The target is a bacterial hydrogenase formation chaperone of the HypC/HybG/HupF family, whose members help hydrogenases mature.

Target sequence: MCLAIPSKIVALKEGIATIDVHGVRRDVSILLLPEDVSVGDYVLVHAGFAIQKIDKEAGDDAMRLINEIIEMDELKE

The site combines the target's strand residues Leu44, His46, Phe49, Ile51 and Gln52 with two loop segments, Met1 to Leu3 and Ile30 to Asp36. The binder is a 92-residue minibinder that meets this surface with its first two helices and an N-terminal loop.

Starting binder: HNYRKVSDRRLYLVIPILTMIAKEILDTIENDPDFDIDENLFLADNMYDITYSHKEIAKNQKGEDSEYFLEEFDDLLDTFDDIRKILEKKKQ

Computed backbone of the complex, before any changes:
Amino acid sequence: MCLAIPSKIVALKEGIATIDVHGVRRDVSILLLPEDVSVGDYVLVHAGFAIQKIDKEAGDDAMRLINEIIEMDELKE
Amino acid sequence: HNYRKVSDRRLYLVIPILTMIAKEILDTIENDPDFDIDENLFLADNMYDITYSHKEIAKNQKGEDSEYFLEEFDDLLDTFDDIRKILEKKKQ
């Protein structure tokens, strides 16, 4: 339905953030963001560009919920 | 506002990227009969906010090309606002 799951910044170099989603890493441009970001921040991405910075606490909470859903699926059997 | 400093070179790059995304949304509205209205509205709202922030950055920096940037960002704000109106109508 909505935009992708928040992606955590694991590295920054000049205008490029490396994001990690479940061990899969991709480089995205932070050119469009009017605010600075740091490693550990979360972003929403569209077309290879970060389009929104997500507060670290909110991003950590979202990832915790997602991990709980995954854990519930593993307990299915 | 706690905006980062943005060079004129970066402002010149931001404008065509925002234009490309506006065209992408309009193309989706016209050509994808099953497009997700809420998803595109969320994107248009984000693009409007990004455009507004860069207009404020350009205005505060008083660069030699400030009038050009302000005009371009105003045109983009109008475009994203029109996109939002189209999407809001379709949502109803």

All structures and binding outcomes here are computed predictions, with no experimental affinity data behind them. Each trial makes substitutions in the binder and is compared with the parent sequence, the best design up to that point.

## Trial 1: Asn2His and Glu71Arg

Asn2, in the N-terminal loop, grazes the target's Glu35, while Glu71 in helix 3 has no lasting target contact. With Asn2His and Glu71Arg applied, binding is predicted to be maintained. His2 grazes the same residue and Arg71 stays clear, so both positions appear peripheral. The parent sequence is kept.

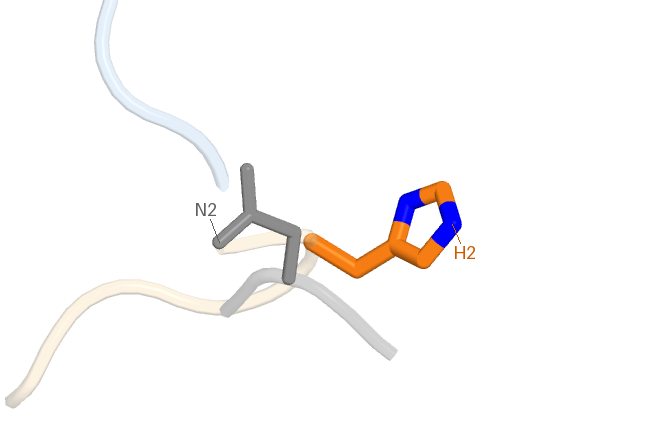
Asn2His, with no target residue near enough to draw; close-ups show the old side chain in gray, the new in orange and target residues in blue. Dashes in these pictures mark polar contacts in a single prediction; the text goes by what most predictions agree on, which may be fewer bonds.

## Trial 2: Ile17Tyr and Asn46Asp

Ile17 in helix 1 rests against the target's Leu32 and Phe49, and the binder's Asn46 in helix 2 against the target's Ile51. Edited by Ile17Tyr and Asn46Asp, the binder is expected to bind far less strongly. No reliable pose emerges. Tyrosine may be too bulky, or aspartate may bring charge to a nonpolar patch, but the pair cannot be separated. Both are dropped.

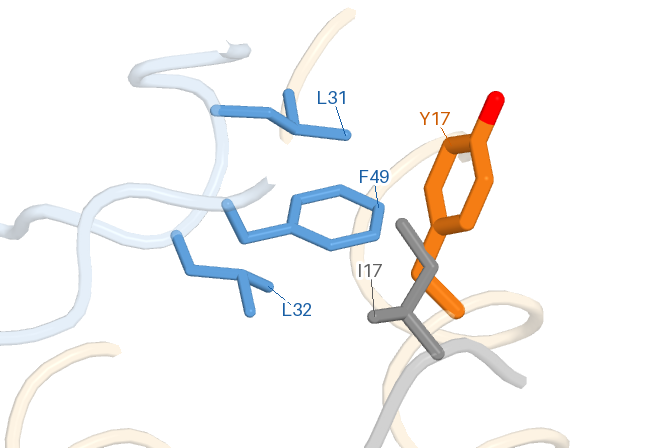
Ile17Tyr beside the target's Leu31, Leu32 and Phe49.

## Trial 3: Ile17Val and Leu43Ala

Ile17 contacts the target's Leu32 and Phe49, and Leu43 in helix 2 leans on the target's His46. Ile17Val with Leu43Ala is worth a look, because it impairs predicted binding. Val17 keeps both partners, but Ala43 loses the target's His46, as does the binder's Glu24, which had hydrogen-bonded to it. New contacts from Leu13 and Glu39 to the target's Leu31 and Cys2, respectively, apparently cannot make up for uncovering the histidine. The parent sequence stays.

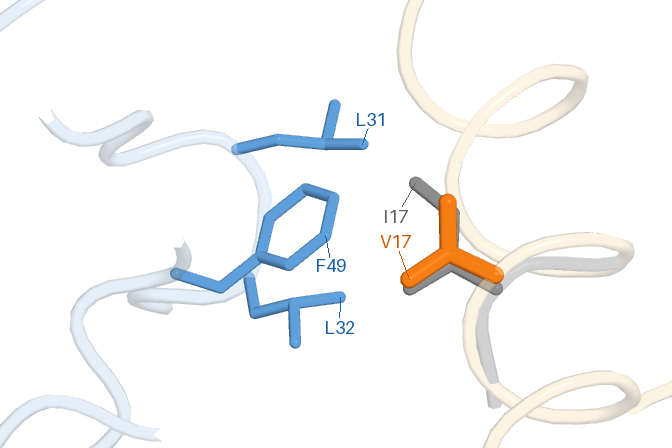
Ile17Val beside the target's Leu31, Leu32 and Phe49.

## Trial 4: Arg4Gln and Leu18Tyr

Arg4 hydrogen-bonds to the target's backbone at Ile30 and Leu33, pairs backbone to backbone with Pro34, and lies along Pro34 to Asp36. Leu18 in helix 1 touches the target's Leu32. With Arg4Gln and Leu18Tyr introduced, computed affinity falls steeply. The variant has no dependable pose and is discarded. Glutamine lacks arginine's reach and tyrosine may crowd the target's Leu32, so either could contribute.

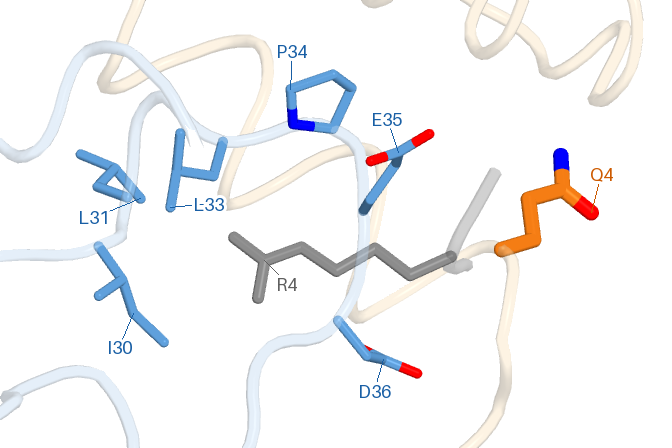
Arg4Gln, with the variant overlaid on the earlier pose, beside the target's Ile30, Leu31 and Leu33 to Asp36.

## Trial 5: Arg4Lys and Met20Lys

Arg4 holds the target's Ile30 to Asp36 loop, and Met20 in helix 1 brushes the target's Phe49. Together, Arg4Lys and Met20Lys have a neutral influence on predicted binding. Lys4 touches only the target's Asp36, and Lys20 has no steady partner. Arginine's hydrogen bonds thus look dispensable, which points suspicion for trial 4 toward Leu18Tyr. The parent sequence is unchanged.

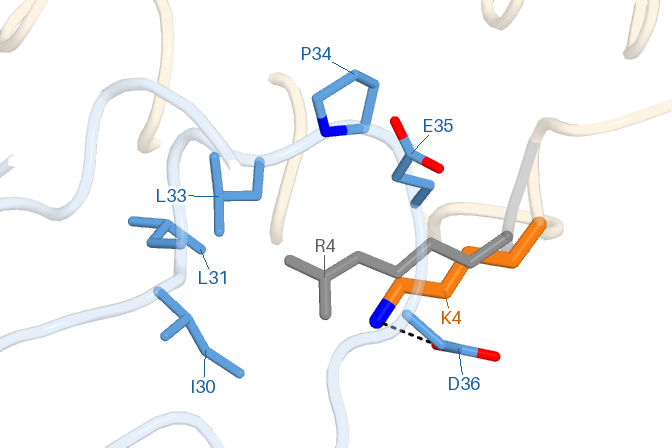
Arg4Lys beside the target's Ile30, Leu31 and Leu33 to Asp36.

## Trial 6: Leu13Trp and Glu39Val

Leu13 in helix 1 skims the target's Leu31, and Glu39 in helix 2 skims the target's Cys2 and Leu3. With Leu13Trp and Glu39Val applied, modelled binding is maintained. Trp13 still only skims the target's Leu31, and Val39 its Cys2. Added hydrophobicity seems to buy nothing at these edges, and neither substitution is kept.

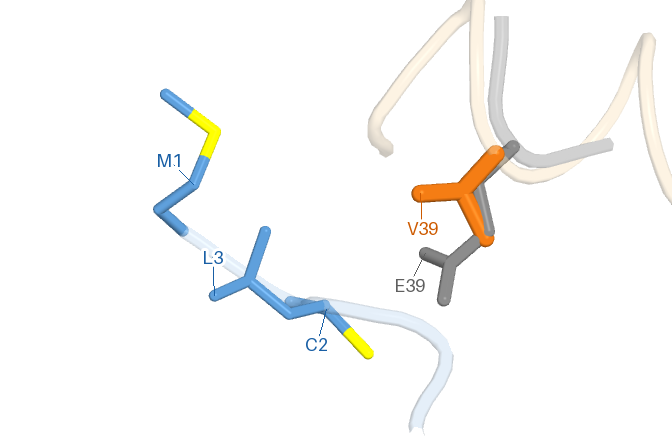
Glu39Val beside the target's Met1, Cys2 and Leu3.

## Trial 7: Asp36Glu and Ile50Val

The binder's Asp36 sits in a loop without a steady target contact, while Ile50 in helix 2 bridges the target's Leu32 and Ile51. Edited by Asp36Glu and Ile50Val, the binder is predicted to bind less strongly. The binder's Glu36 remains unengaged, and Val50, one carbon shorter, reaches only the target's Leu32. The lost bridge may contribute, though an indirect effect of the loop change is possible. The parent sequence stays.

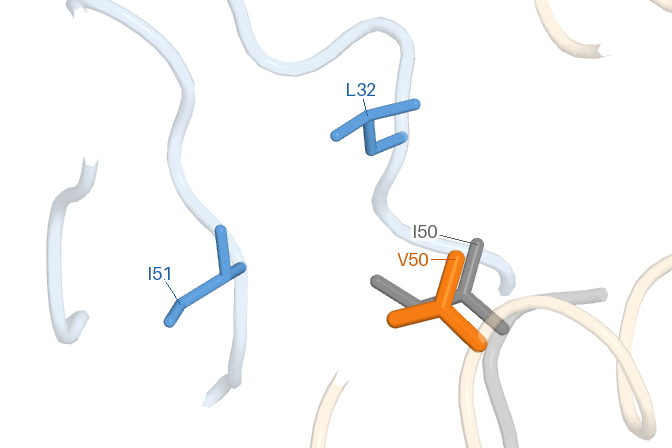
Ile50Val beside the target's Leu32 and Ile51.

## Trial 8: Ile21Leu and Leu43Lys

Ile21 in helix 1 lightly touches the target's Leu32, and Leu43 covers the target's His46. Ile21Leu with Leu43Lys merits a look, as it severely impairs computed binding. Leu21 brushes the target's Leu32, His46 and Ala47, Lys43 still meets that histidine, and Glu39 settles against the target's Cys2. These contacts do not explain the drop, although partly burying a lysine charge could. Both are dropped.

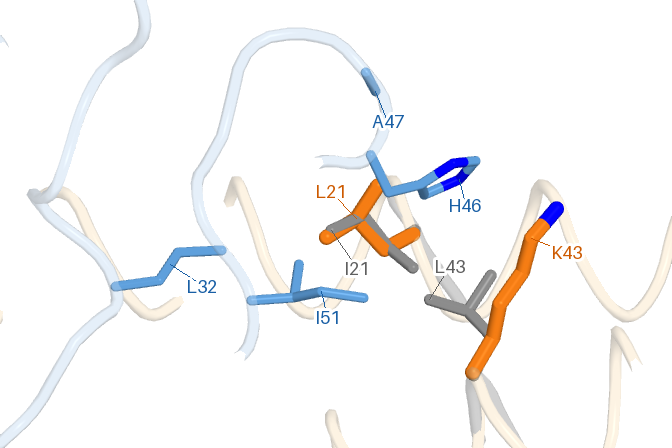
Ile21Leu and Leu43Lys beside the target's Leu32, His46, Ala47 and Ile51.

## Trial 9: Arg4Lys and Arg10Lys

Arg4 lies along the target's Ile30 to Asp36 loop, and Arg10 in helix 1 rests on the target's Leu31. With Arg4Lys and Arg10Lys introduced, predicted affinity holds steady. Lys4 disengages, and Tyr3 loses the target's Pro34. Lys10 keeps the target's Leu31 and hydrogen-bonds to its Leu33 backbone, perhaps compensating. The parent sequence is retained.

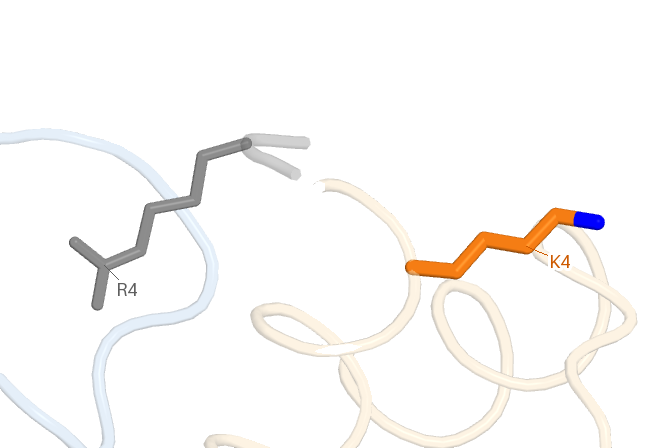
Arg4Lys, with the old binder overlaid on the new pose and no target residue near enough to draw.

## Trial 10: Glu24Met and His54Asn

Glu24 in helix 1 hydrogen-bonds to the target's His46, and His54 in helix 2 lies against the target's Leu32 and Pro34. Glu24Met with His54Asn strongly disfavors predicted binding. No trustworthy pose is found, and the pair is discarded. Methionine cannot replace the hydrogen bond and asparagine lacks histidine's broad ring, so either could matter.

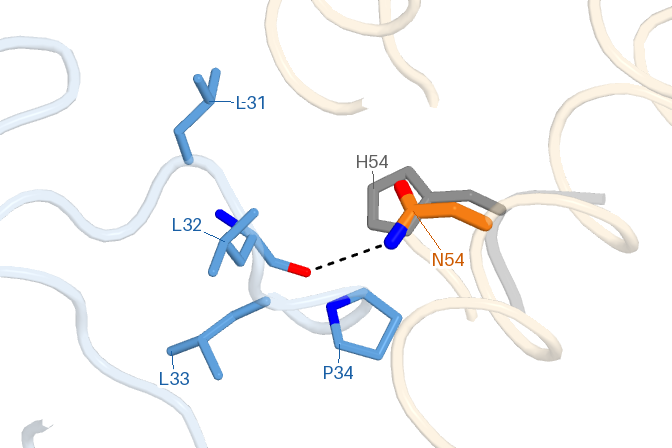
His54Asn beside the target's Leu31, Leu32, Leu33 and Pro34.

## Trial 11: Leu13Glu and Asn46Ile

Leu13 grazes the target's Leu31, and the binder's Asn46 sits against the target's Ile51. With Leu13Glu and Asn46Ile applied, binding is predicted to be enhanced. Both keep the same partners. Isoleucine plausibly suits the nonpolar patch better than an amide does, while glutamate may suit the edge position, though neither effect is isolated. This variant becomes the parent sequence.

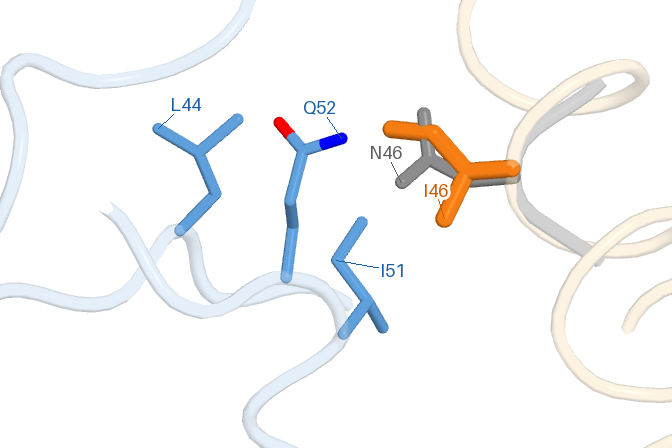
Asn46Ile beside the target's Leu44, Ile51 and Gln52.

## Trial 12: Leu43Lys and His54Leu

Leu43 meets the target's His46, and His54 the target's Leu32 and Pro34. Edited by Leu43Lys and His54Leu, the binder is expected to bind much less strongly. Its pose cannot be reliably placed. Each position has now featured in two large losses, suggesting a need for an uncharged residue at 43 and histidine's shape at 54, although neither is changed alone. The parent sequence stays.

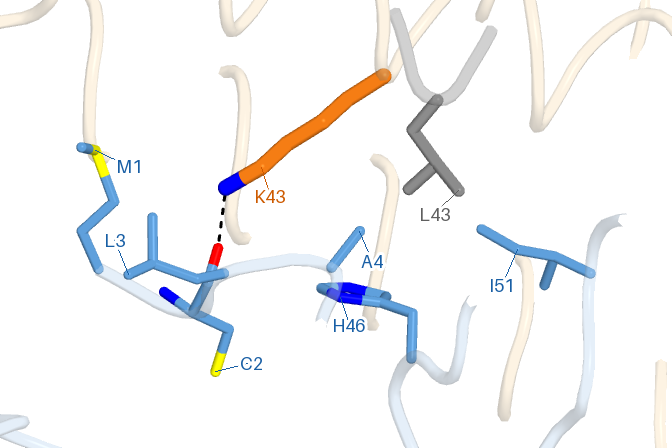
Leu43Lys beside the target's Met1 to Ala4, His46 and Ile51.

## Trial 13: Glu24Ser and Ser53Ala

Glu24 hydrogen-bonds to the target's His46, and Ser53 in helix 2 touches the target's Pro34. Glu24Ser with Ser53Ala is worth a look, because it leaves modelled binding about where it was. Ser24 loses contact, Ala53 keeps the proline, and Arg4 gains a hydrogen bond to the target's Leu31 backbone. Either the Glu24 bond matters little or a gain offsets its loss. Neither substitution is adopted here.

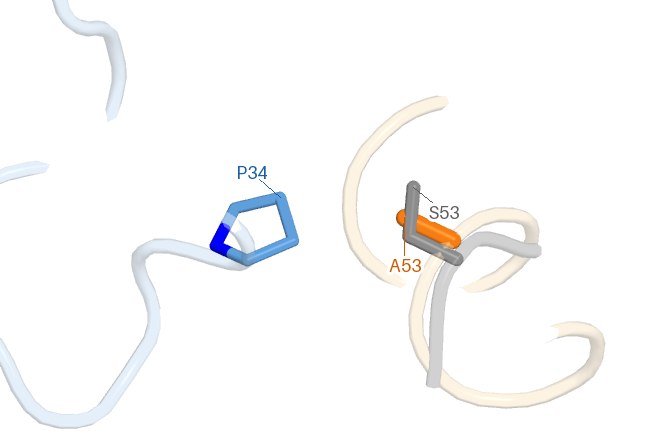
Ser53Ala beside the target's Pro34.

## Trial 14: Leu18Asn and Glu39Ile

Leu18 contacts the target's Leu32. In the current parent sequence, Glu39 lies against the target's Met1 and Cys2 and hydrogen-bonds to its Leu3 backbone. With Leu18Asn and Glu39Ile introduced, computed affinity falls sharply. No credible pose remains, and both are dropped. Valine was tolerated at 39, so a polar amide at 18 is the likelier cause, although Glu39 is more engaged now than in trial 6.

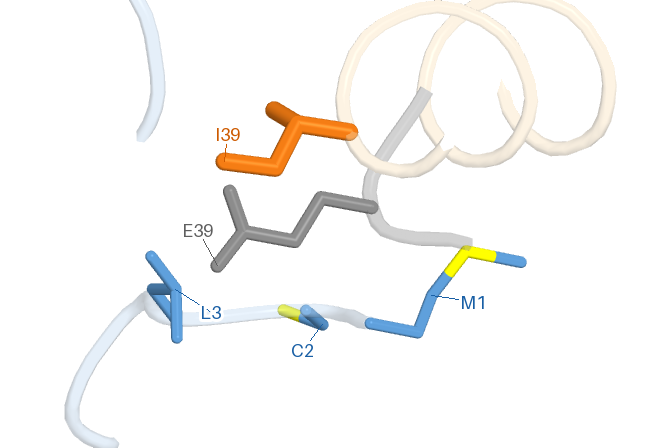
Glu39Ile beside the target's Met1, Cys2 and Leu3.

## Trial 15: Arg10Glu and Ser53Ala

Arg10 rests on the target's Leu31 and now hydrogen-bonds to its Leu33 backbone, while Ser53 touches the target's Pro34. Arg10Glu with Ser53Ala favors predicted binding. Glu10 keeps only the leucine contact, Ala53 stays against the proline, and Arg4 again bonds to the target's Leu31 backbone. Alanine suits both a helix and a nonpolar partner, and Glu10 might steady Arg4, but credit cannot be divided. This variant becomes the parent sequence.

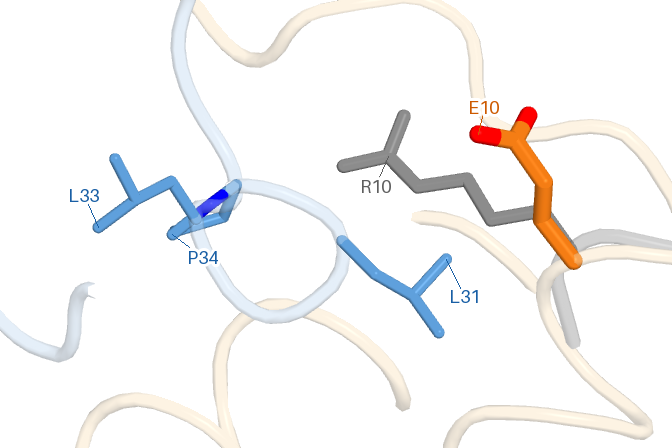
Arg10Glu beside the target's Leu31, Leu33 and Pro34.

## Trial 16: Ile21Leu and Ile50Val

Ile21 now lies against the target's His46, and Ile50 spans the target's Leu32 and Ile51. With Ile21Leu and Ile50Val applied, binding is predicted to be maintained. Leu21 brushes the target's Leu32, His46 and Ala47, and Val50 again loses the target's Ile51. That bridge seems dispensable here, perhaps because the binder's Ile46 now covers the same residue. Tolerance of Leu21 also points toward Lys43 in trial 8. The parent sequence stays.

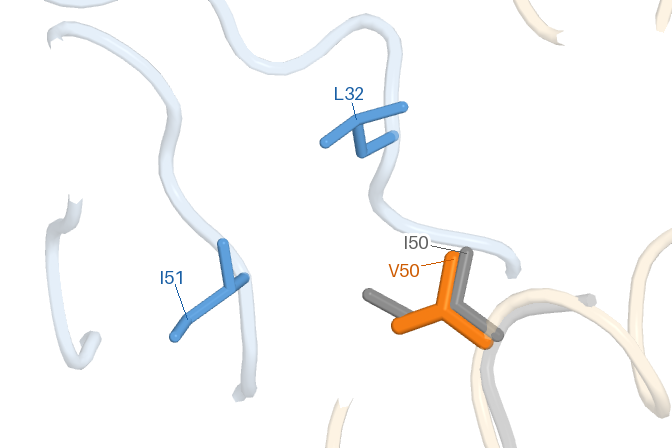
Ile50Val beside the target's Leu32 and Ile51.

## What the target wants

The best design comes from trial 15 and carries Arg10Glu, Leu13Glu, Asn46Ile and Ser53Ala. Its modelled interface is confident, and it is predicted to bind far better than the starting binder.

Final binder: HNYRKVSDRELYEVIPILTMIAKEILDTIENDPDFDIDENLFLADIMYDITYAHKEIAKNQKGEDSEYFLEEFDDLLDTFDDIRKILEKKKQ

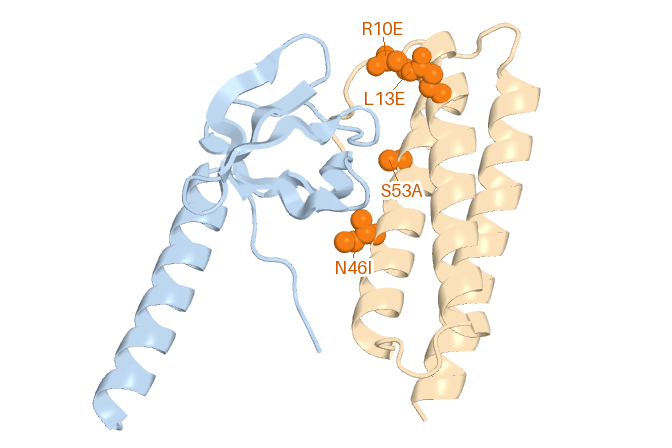
The final complex, with the target pale blue, the binder pale orange and side chains that differ from the start as orange spheres.

The predictions favor a largely aliphatic binding face. The binder's Val14, Ile17, Leu18 and Ile50 gather around the target's Leu32, while Ile46, Met47 and Ile50 cover the target's Ile51 and Phe42 meets its Leu44. They also favor retaining Leu43 against the target's His46, and His54 against its Leu32 and Pro34, with a small Ala53 alongside.

The rim appears more forgiving. Glutamates at binder positions 10 and 13 belong to the improved designs, and the hydrogen bonds of Arg4 and Glu24 can be lost in some combinations without predicted cost.

Since every substitution comes paired, the cautions are inferences. The predictions argue against tyrosine at binder positions 17 or 18, asparagine at 18, lysine or alanine at 43, aspartate at 46, and asparagine or leucine in place of His54.